# Mutational analysis of a minibinder against a host attachment protein

The target was a host attachment protein from Gammaproteobacteria.

Target sequence: MEKTWIVVADSTHARIFYACNRVQPLTPVTELSFPEARLRTQDIYSDRPGRVFESADESRSAMEPPDVRDQQQHAFAREICEKLDAGRNQQKFAALMLVAPPAFLGAMRHSMNSQLGKMVEKNVQKNLVMEEESRIREYLFN

Starting minibinder sequence: PTRRDIFFPLMTPLRFGLARLKAAGASQDKIRRVERLEREARAIYEEGPGPRELRRRYRPLRREFEEVMQ

Backbone model:
């Protein structure tokens, strides 16, 4: 099996793994989060007053227009593809596997240059971002 | 913040910290401690607490992780 990077992503989070065989656990390479709705770790665990009251009441996702979510999704897909292209230029992998929900998989494929696109050997249309590594490996190789 | 906004800032450092400890040949005690923290963080998340409760329960896990990685 060639040196492979495996991208497991949705529109807000991405996990990139390395594999060179189908048996060993996947090695984490990096993770990316779309920063629009993310808090820094320091802010999340600091217990600052005032903010906790405001964030507890309502779902924020219901207030974003659909075209803004589309642009954010494509921007995150571009960010992921920039990371992949940097890894390709550094010869970190010879093959790619993409795991994402159908719309985001399409956004990533759209954002890829032809050199990255030629390296994609497998597409899995599932959101596995929250799954343990062993479950991800089962979906990829079984 | 959503539950995911609280989950990933803990889980990502845990996963990469564990990988670093293994690559460095760290003691099995350190490795087992971080593996336990990862399992606990996942188990708490799967219980389904809201974001405030999740953050509160994650705080001691983060403190122990920071102690292990000093």
């Amino acid at each position: 099996m060639e040196k492979t990077w495996i991208v497991v992503a949705d529109s807000t989070h991405a996990r990139i793994f390395y594999a060179c065989n189908r048996v060993q656990p996947l090695t984490p390479v990096t993770e990316l989060s779309f920063p629009e709705a993310r808090l820094r770790t320091q802010d999340i665990y600091s217990d600052r007053p005032g903010r906790v009251f405001e964030s507890a009441d309502e779902s924020r996702s219901a207030m974003e227009p659909p075209d803004v979510r589309d642009q954010q999704q494509h921007a995150f897909a571009r960010e992921i593809c920039e990371k992949l292209d940097a890894g390709r230029n550094q010869q970190k992998f010879a093959a790619l596997m993409l795991v994402a929900p159908p719309a985001f998989l399409g956004a990533m494929r759209h954002s890829m240059n032809s050199q990255l696109g030629k390296m994609v050997e497998k597409n899995v249309q599932k959101n596995l971002v929250m799954e343990e590594e062993s479950r991800i490996r089962e979906y990829l190789f079984n | 913040p959503t539950r995911r906004d609280i989950f990933f800032p803990l889980m990502t450092p845990l996963r990469f910290g564990l990988a670093r400890l293994k690559a460095a040949g760290a003691s099995q005690d350190k490795i087992r401690r971080v593996e336990r923290l990862e399992r606990e963080a996942r188990a708490i998340y799967e219980e389904g607490p809201g974001p405030r409760e999740l953050r509160r329960r994650y705080r001691p896990l983060r403190r122990e992780f920071e102690e292990v990685m000093q």

All structures and outcomes reported here were computed from a structural model and, although plausible, have not been verified by measurement.

## Helix 1 and the flanking helices

The first candidate carried F8A, which removed a helix 1 ring that lay against target H13, V129 and M130. The calculation strongly disfavored it relative to the starting design, which remained the running best. No reliable binding pose emerged, probably because alanine was too small to cover this largely nonpolar patch.

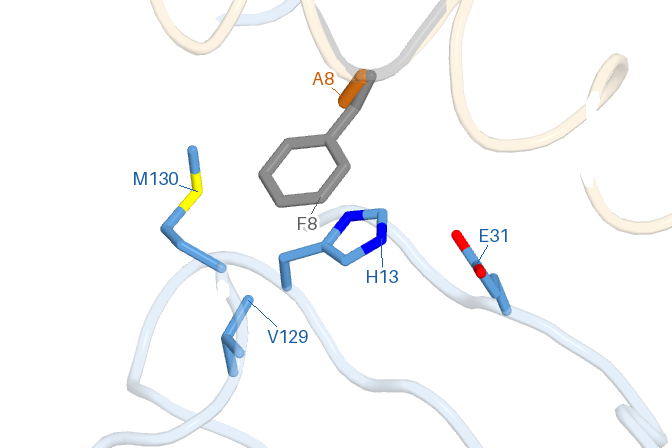
F8A overlaid on the earlier design's pose, with the old side chain in gray, the new one in orange and target H13, E31, V129 and M130 in blue. Only one of the repeated predictions is pictured each time, with dashes for its possible hydrogen bonds; some don't hold up in repeat predictions, and the text doesn't count them.

R4L+R15Y replaced two arginines of helix 1. Binder R4 had formed a salt bridge with target D10, hydrogen-bonded to T12 and rested on M130, while binder R15 had paired with target E31 near the target's own R15. A large loss was predicted, and the binder could not be placed with confidence. Lost charge pairing was a plausible cause, although this candidate did not separate the two mutations.

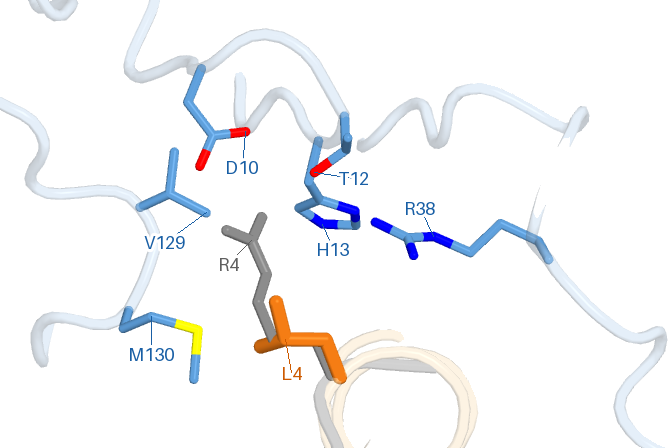
R4L overlaid on the earlier pose, near target D10, T12 and M130.

D5W+A19W introduced tryptophans where binder D5 had only grazed target I44 and A19 had lacked a steady partner. The pair was computed to be highly unfavorable. The complex was left poorly defined, perhaps because one or both bulky rings could not be accommodated along helix 1.

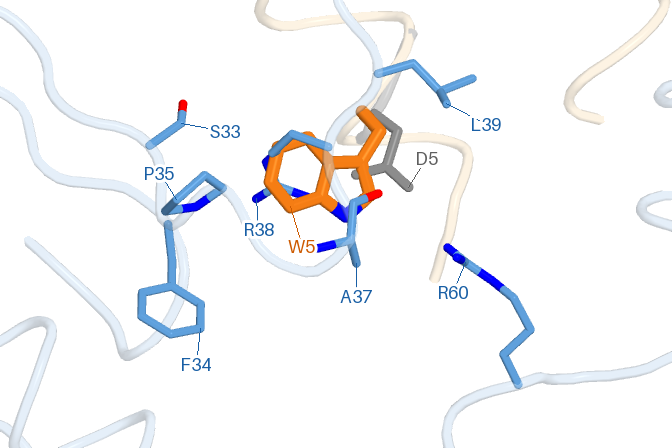
D5W overlaid on the earlier pose, near target P35, R38 and L39.

In helix 3, R59I replaced an arginine that formed a salt bridge with target D47. The prediction was essentially unchanged, and the mutation was not kept. Isoleucine merely brushed target Y45, suggesting that the salt bridge contributed little, as is common for ion pairs exposed to water.

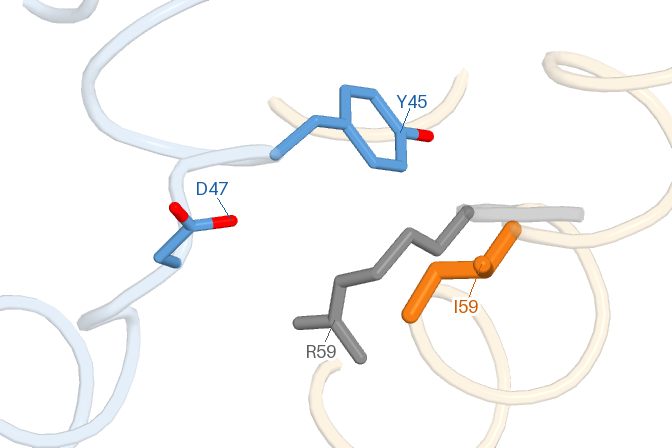
R59I beside target Y45 and D47.

D5R+R55F reversed the charge of binder D5, at the edge of target I44, and replaced binder R55, which had hydrogen-bonded to the I44 backbone and leaned on target Y45. The result was a large predicted loss. With no dependable pose, it could not be assigned to either the new charge or the new ring.

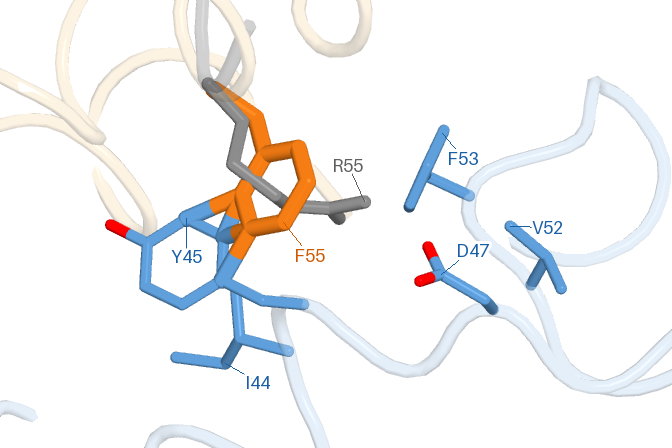
R55F among target I44, Y45 and F53.

R4S+A19V shortened the arginine that engaged target D10, T12 and M130 and enlarged the unengaged binder A19. This candidate was disfavored by the calculation. V19 reached target P28, but S4 retained only a glancing contact with target T12. The added packing probably failed to make up for the arginine's interactions.

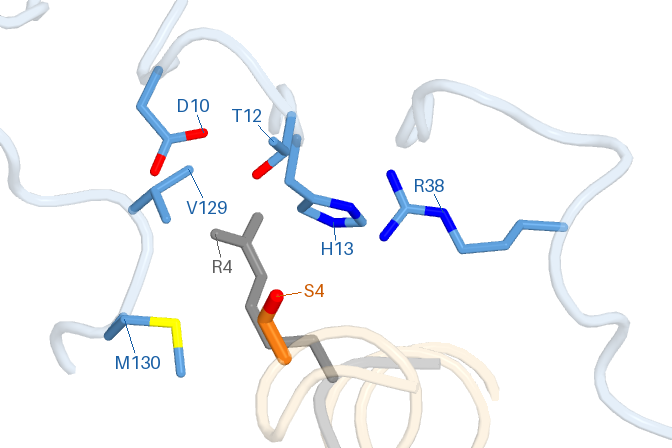
R4S near target D10, T12 and M130.

R55I, made alone, replaced the helix 3 arginine that contacted the target's I44 backbone and Y45 side chain. It was computed to be about neutral and was not adopted. I55 nestled against target I44, Y45 and F53, while binder I6, A19 and P51 gained contacts with target Y45, P28 and F53, respectively. This extra packing may have been offset by the loss of the backbone hydrogen bond and of a salt bridge between binder R42 and target E132.

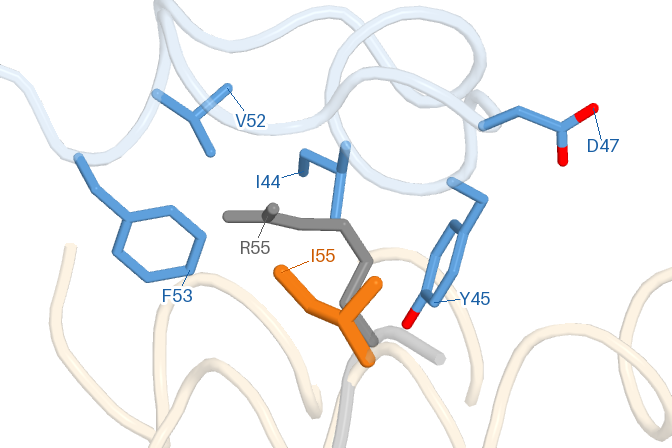
R55I among target I44, Y45 and F53.

R42M altered that helix 2 arginine, which both paired with and lay along target E132 and also hydrogen-bonded to the backbone of target M130. The calculation predicted a large loss and gave no trustworthy pose. Methionine offers a long, flexible chain but neither a charge nor a hydrogen-bond donor, so the polar tip of arginine appeared to matter here.

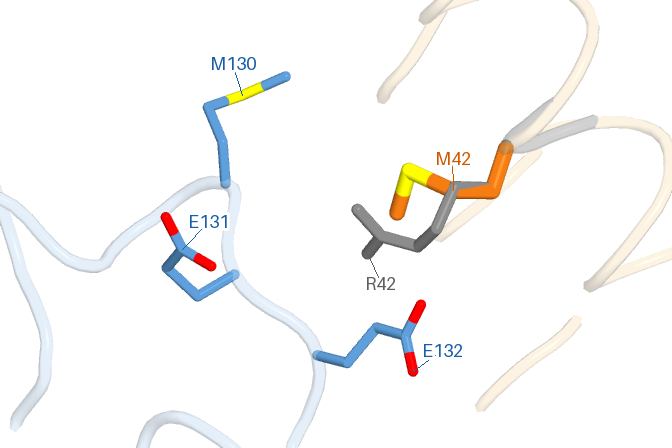
R42M overlaid on the earlier pose, beside target M130, E131 and E132.

I6Y enlarged a helix 1 residue that touched target I44 and made a backbone hydrogen bond to target Y45. Neither a gain nor a loss was predicted, so the running best stood. Y6 preserved those interactions and added packing with target Y45 and F53. Binder D5 also reached target F53 and binder R59 met target Y45, but binder P9 lost target T41. The contacts did not explain why the broader interface brought no benefit.

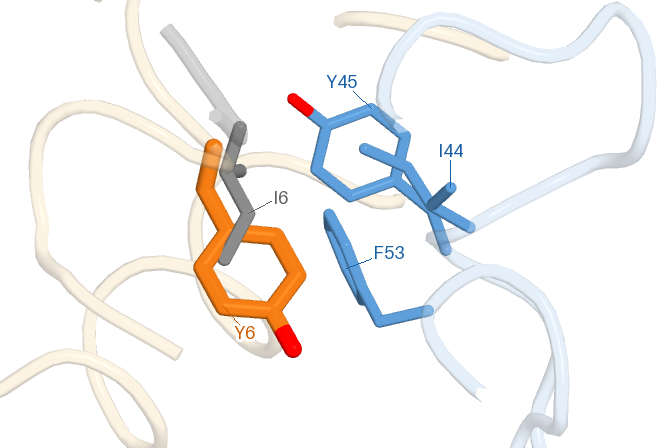
I6Y beside target I44, Y45 and F53.

Y45Q replaced the binder's own Y45, a helix 2 residue resting on target M130. The mutation was computed to be unfavorable, and the binding pose became uncertain. Aromatic rings pack well against methionine, and the smaller, polar glutamine was probably a poor substitute.

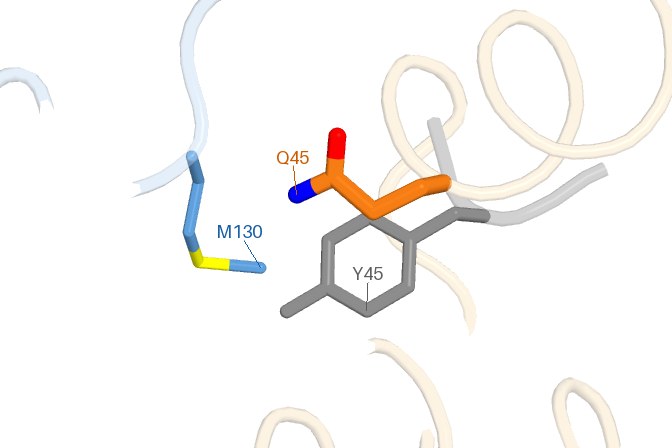
Binder Y45Q beside target M130.

R15Y was next examined alone, removing the binder arginine that paired with target E31 close to target R15. It was strongly disfavored, and no well-defined complex was obtained. The salt bridge apparently outweighed any repulsion between the arginines, or else tyrosine fitted poorly. This mutation could by itself have accounted for the outcome of R4L+R15Y.

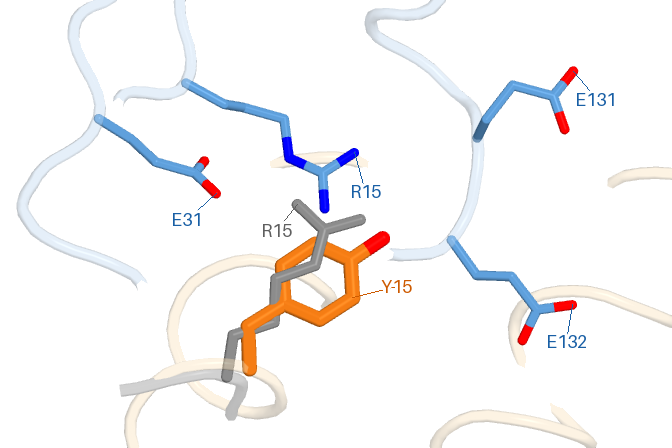
Binder R15Y near target R15, E31, E131 and E132.

R4Y+R59Y substituted tyrosines for binder R4, the partner of target D10, T12 and M130, and binder R59, the partner of target D47. A large predicted loss followed, with the binder's placement unresolved. Because R59I had been tolerated, R4Y was the likelier cause, although tyrosine at position 59 was not tested alone.

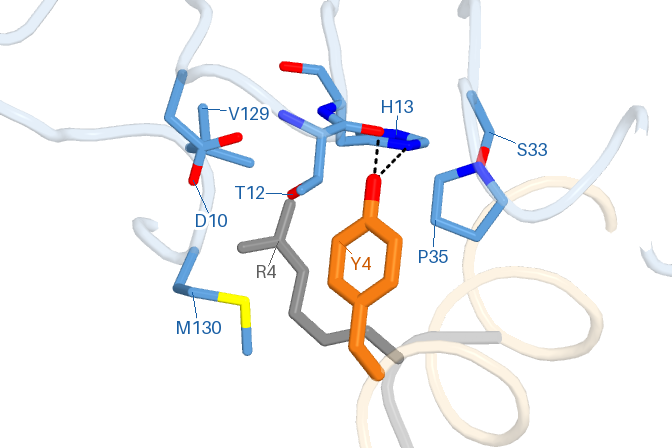
R4Y, from R4Y+R59Y, near target D10, T12, H13 and M130.

R4Y+R55Y combined the same change opposite target D10 with replacement of the arginine that contacted target I44 and Y45. This pair was also computed to be highly unfavorable and yielded no reliable pose. Every candidate lacking R4 had been disfavored, which suggested a need for its charge and reach, though none isolated the position. The starting design was still the running best.

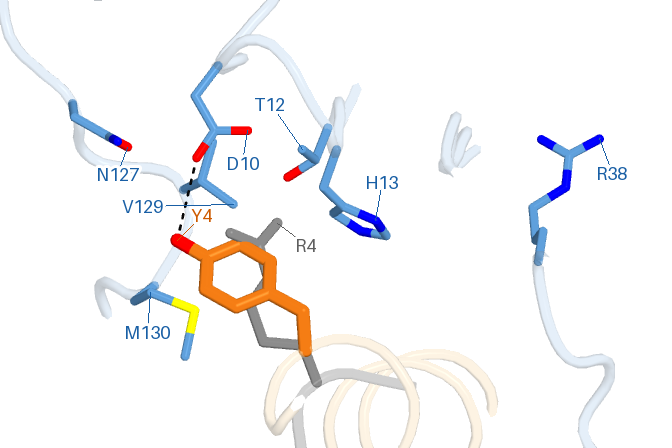
R4Y, from R4Y+R55Y, near target D10, T12, V129 and M130.

## The N-terminal segment opposite target I44 and E31

P9I replaced a helix 1 proline that sat against target T41 and I44. The calculation favored this candidate, and it became the running best. I9 contacted target L39, I44 and Y45, and binder A19 settled against target P28. Isoleucine probably filled the hydrophobic patch more fully, and restoring the backbone NH that proline lacks may also have steadied the helix.

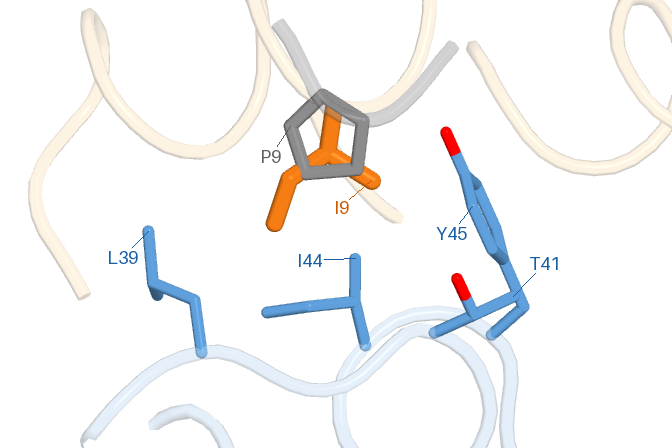
P9I among target L39, T41, I44 and Y45.

On that background, P1M+T12S changed the terminal proline, which touched target I44, and binder T12, which hydrogen-bonded to and pressed against target E31. A large gain was predicted, and both mutations were carried forward. M1 spread across target L39, I44 and V52, while S12 kept the hydrogen bond. Elsewhere, binder R3 formed a salt bridge with target E58, R4 met the same glutamate, and D5 hydrogen-bonded to target H13. A flexible hydrophobic terminus and a smaller hydroxyl side chain may have let the helix seat better, but neither mutation could be credited separately.

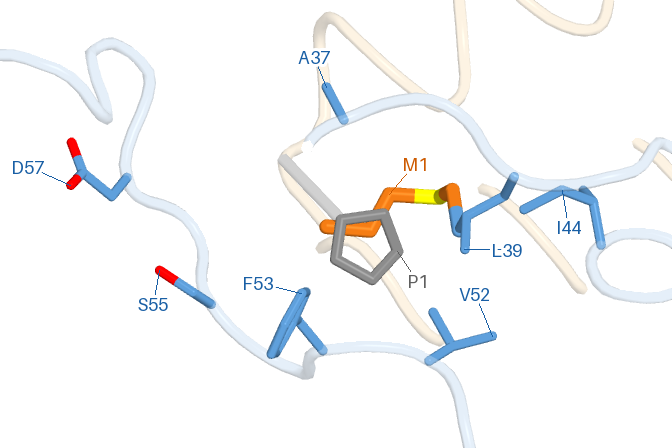
P1M near target L39, I44 and V52.

## The target strand from P28 to E31

F16L, added to P1M+P9I+T12S, replaced a helix 1 ring that lay across target P28, V29, T30 and E31. It was computed to be favorable and was retained. L16 touched only P28 and T30, while binder S12 gained packing against target E31. Binder R3 and R4 lost their contacts with target E58, as did binder P51 with target S55. Leucine may have suited the strand's shape better, but the contacts alone did not explain the gain.

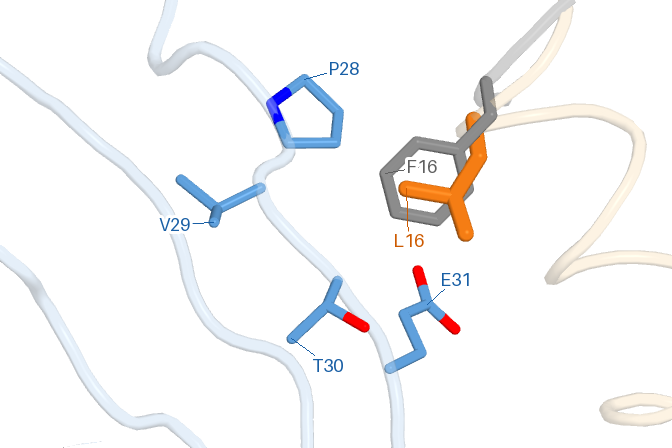
F16L beside target P28, V29, T30 and E31.

## The interface as a whole

The best design overall carried P1M+P9I+T12S+F16L. It showed a large predicted gain over the start, and its interface was modelled with confidence.

Final sequence: MTRRDIFFILMSPLRLGLARLKAAGASQDKIRRVERLEREARAIYEEGPGPRELRRRYRPLRREFEEVMQ

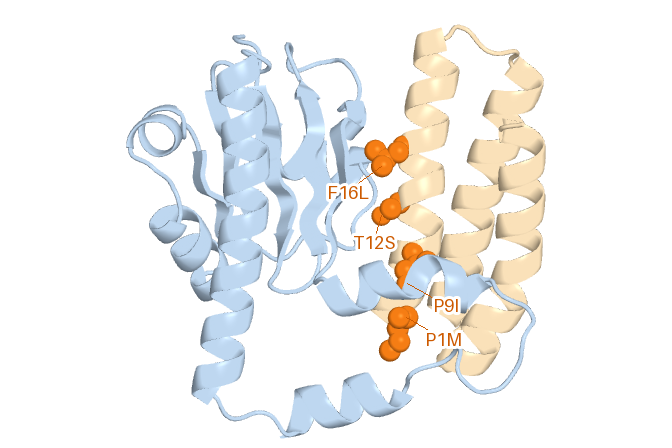
The final complex, with the target in pale blue, the binder in pale orange and the side chains changed by P1M+P9I+T12S+F16L as orange spheres.

The predictions favored a binder that surrounded target M130 with the aromatic residues F7, F8 and Y45, with F8 also covering target H13 and V129. Around this core, they favored arginines at binder positions 15 and 42, and probably 4, paired with target E31, E132 and D10, respectively. Shrinking binder F8 or Y45 was disfavored, as was every candidate that replaced one of these arginines. So were the combinations placing tryptophan at positions 5 and 19, or arginine at 5 with phenylalanine at 55.

The predicted gains came from helix 1 and the adjoining terminus: isoleucine at position 9 against target I44 and Y45, leucine at 16 against target P28 and T30, and, as a pair, methionine at 1 on target I44 and serine at 12 hydrogen-bonded to target E31. Binder positions 6, 55 and 59 each tolerated a substitution without benefit. Overall, the calculations favored preserving the aromatic core and its neighboring salt bridges while fitting nonaromatic hydrophobic side chains to the patches on either side, rather than simply adding contacts.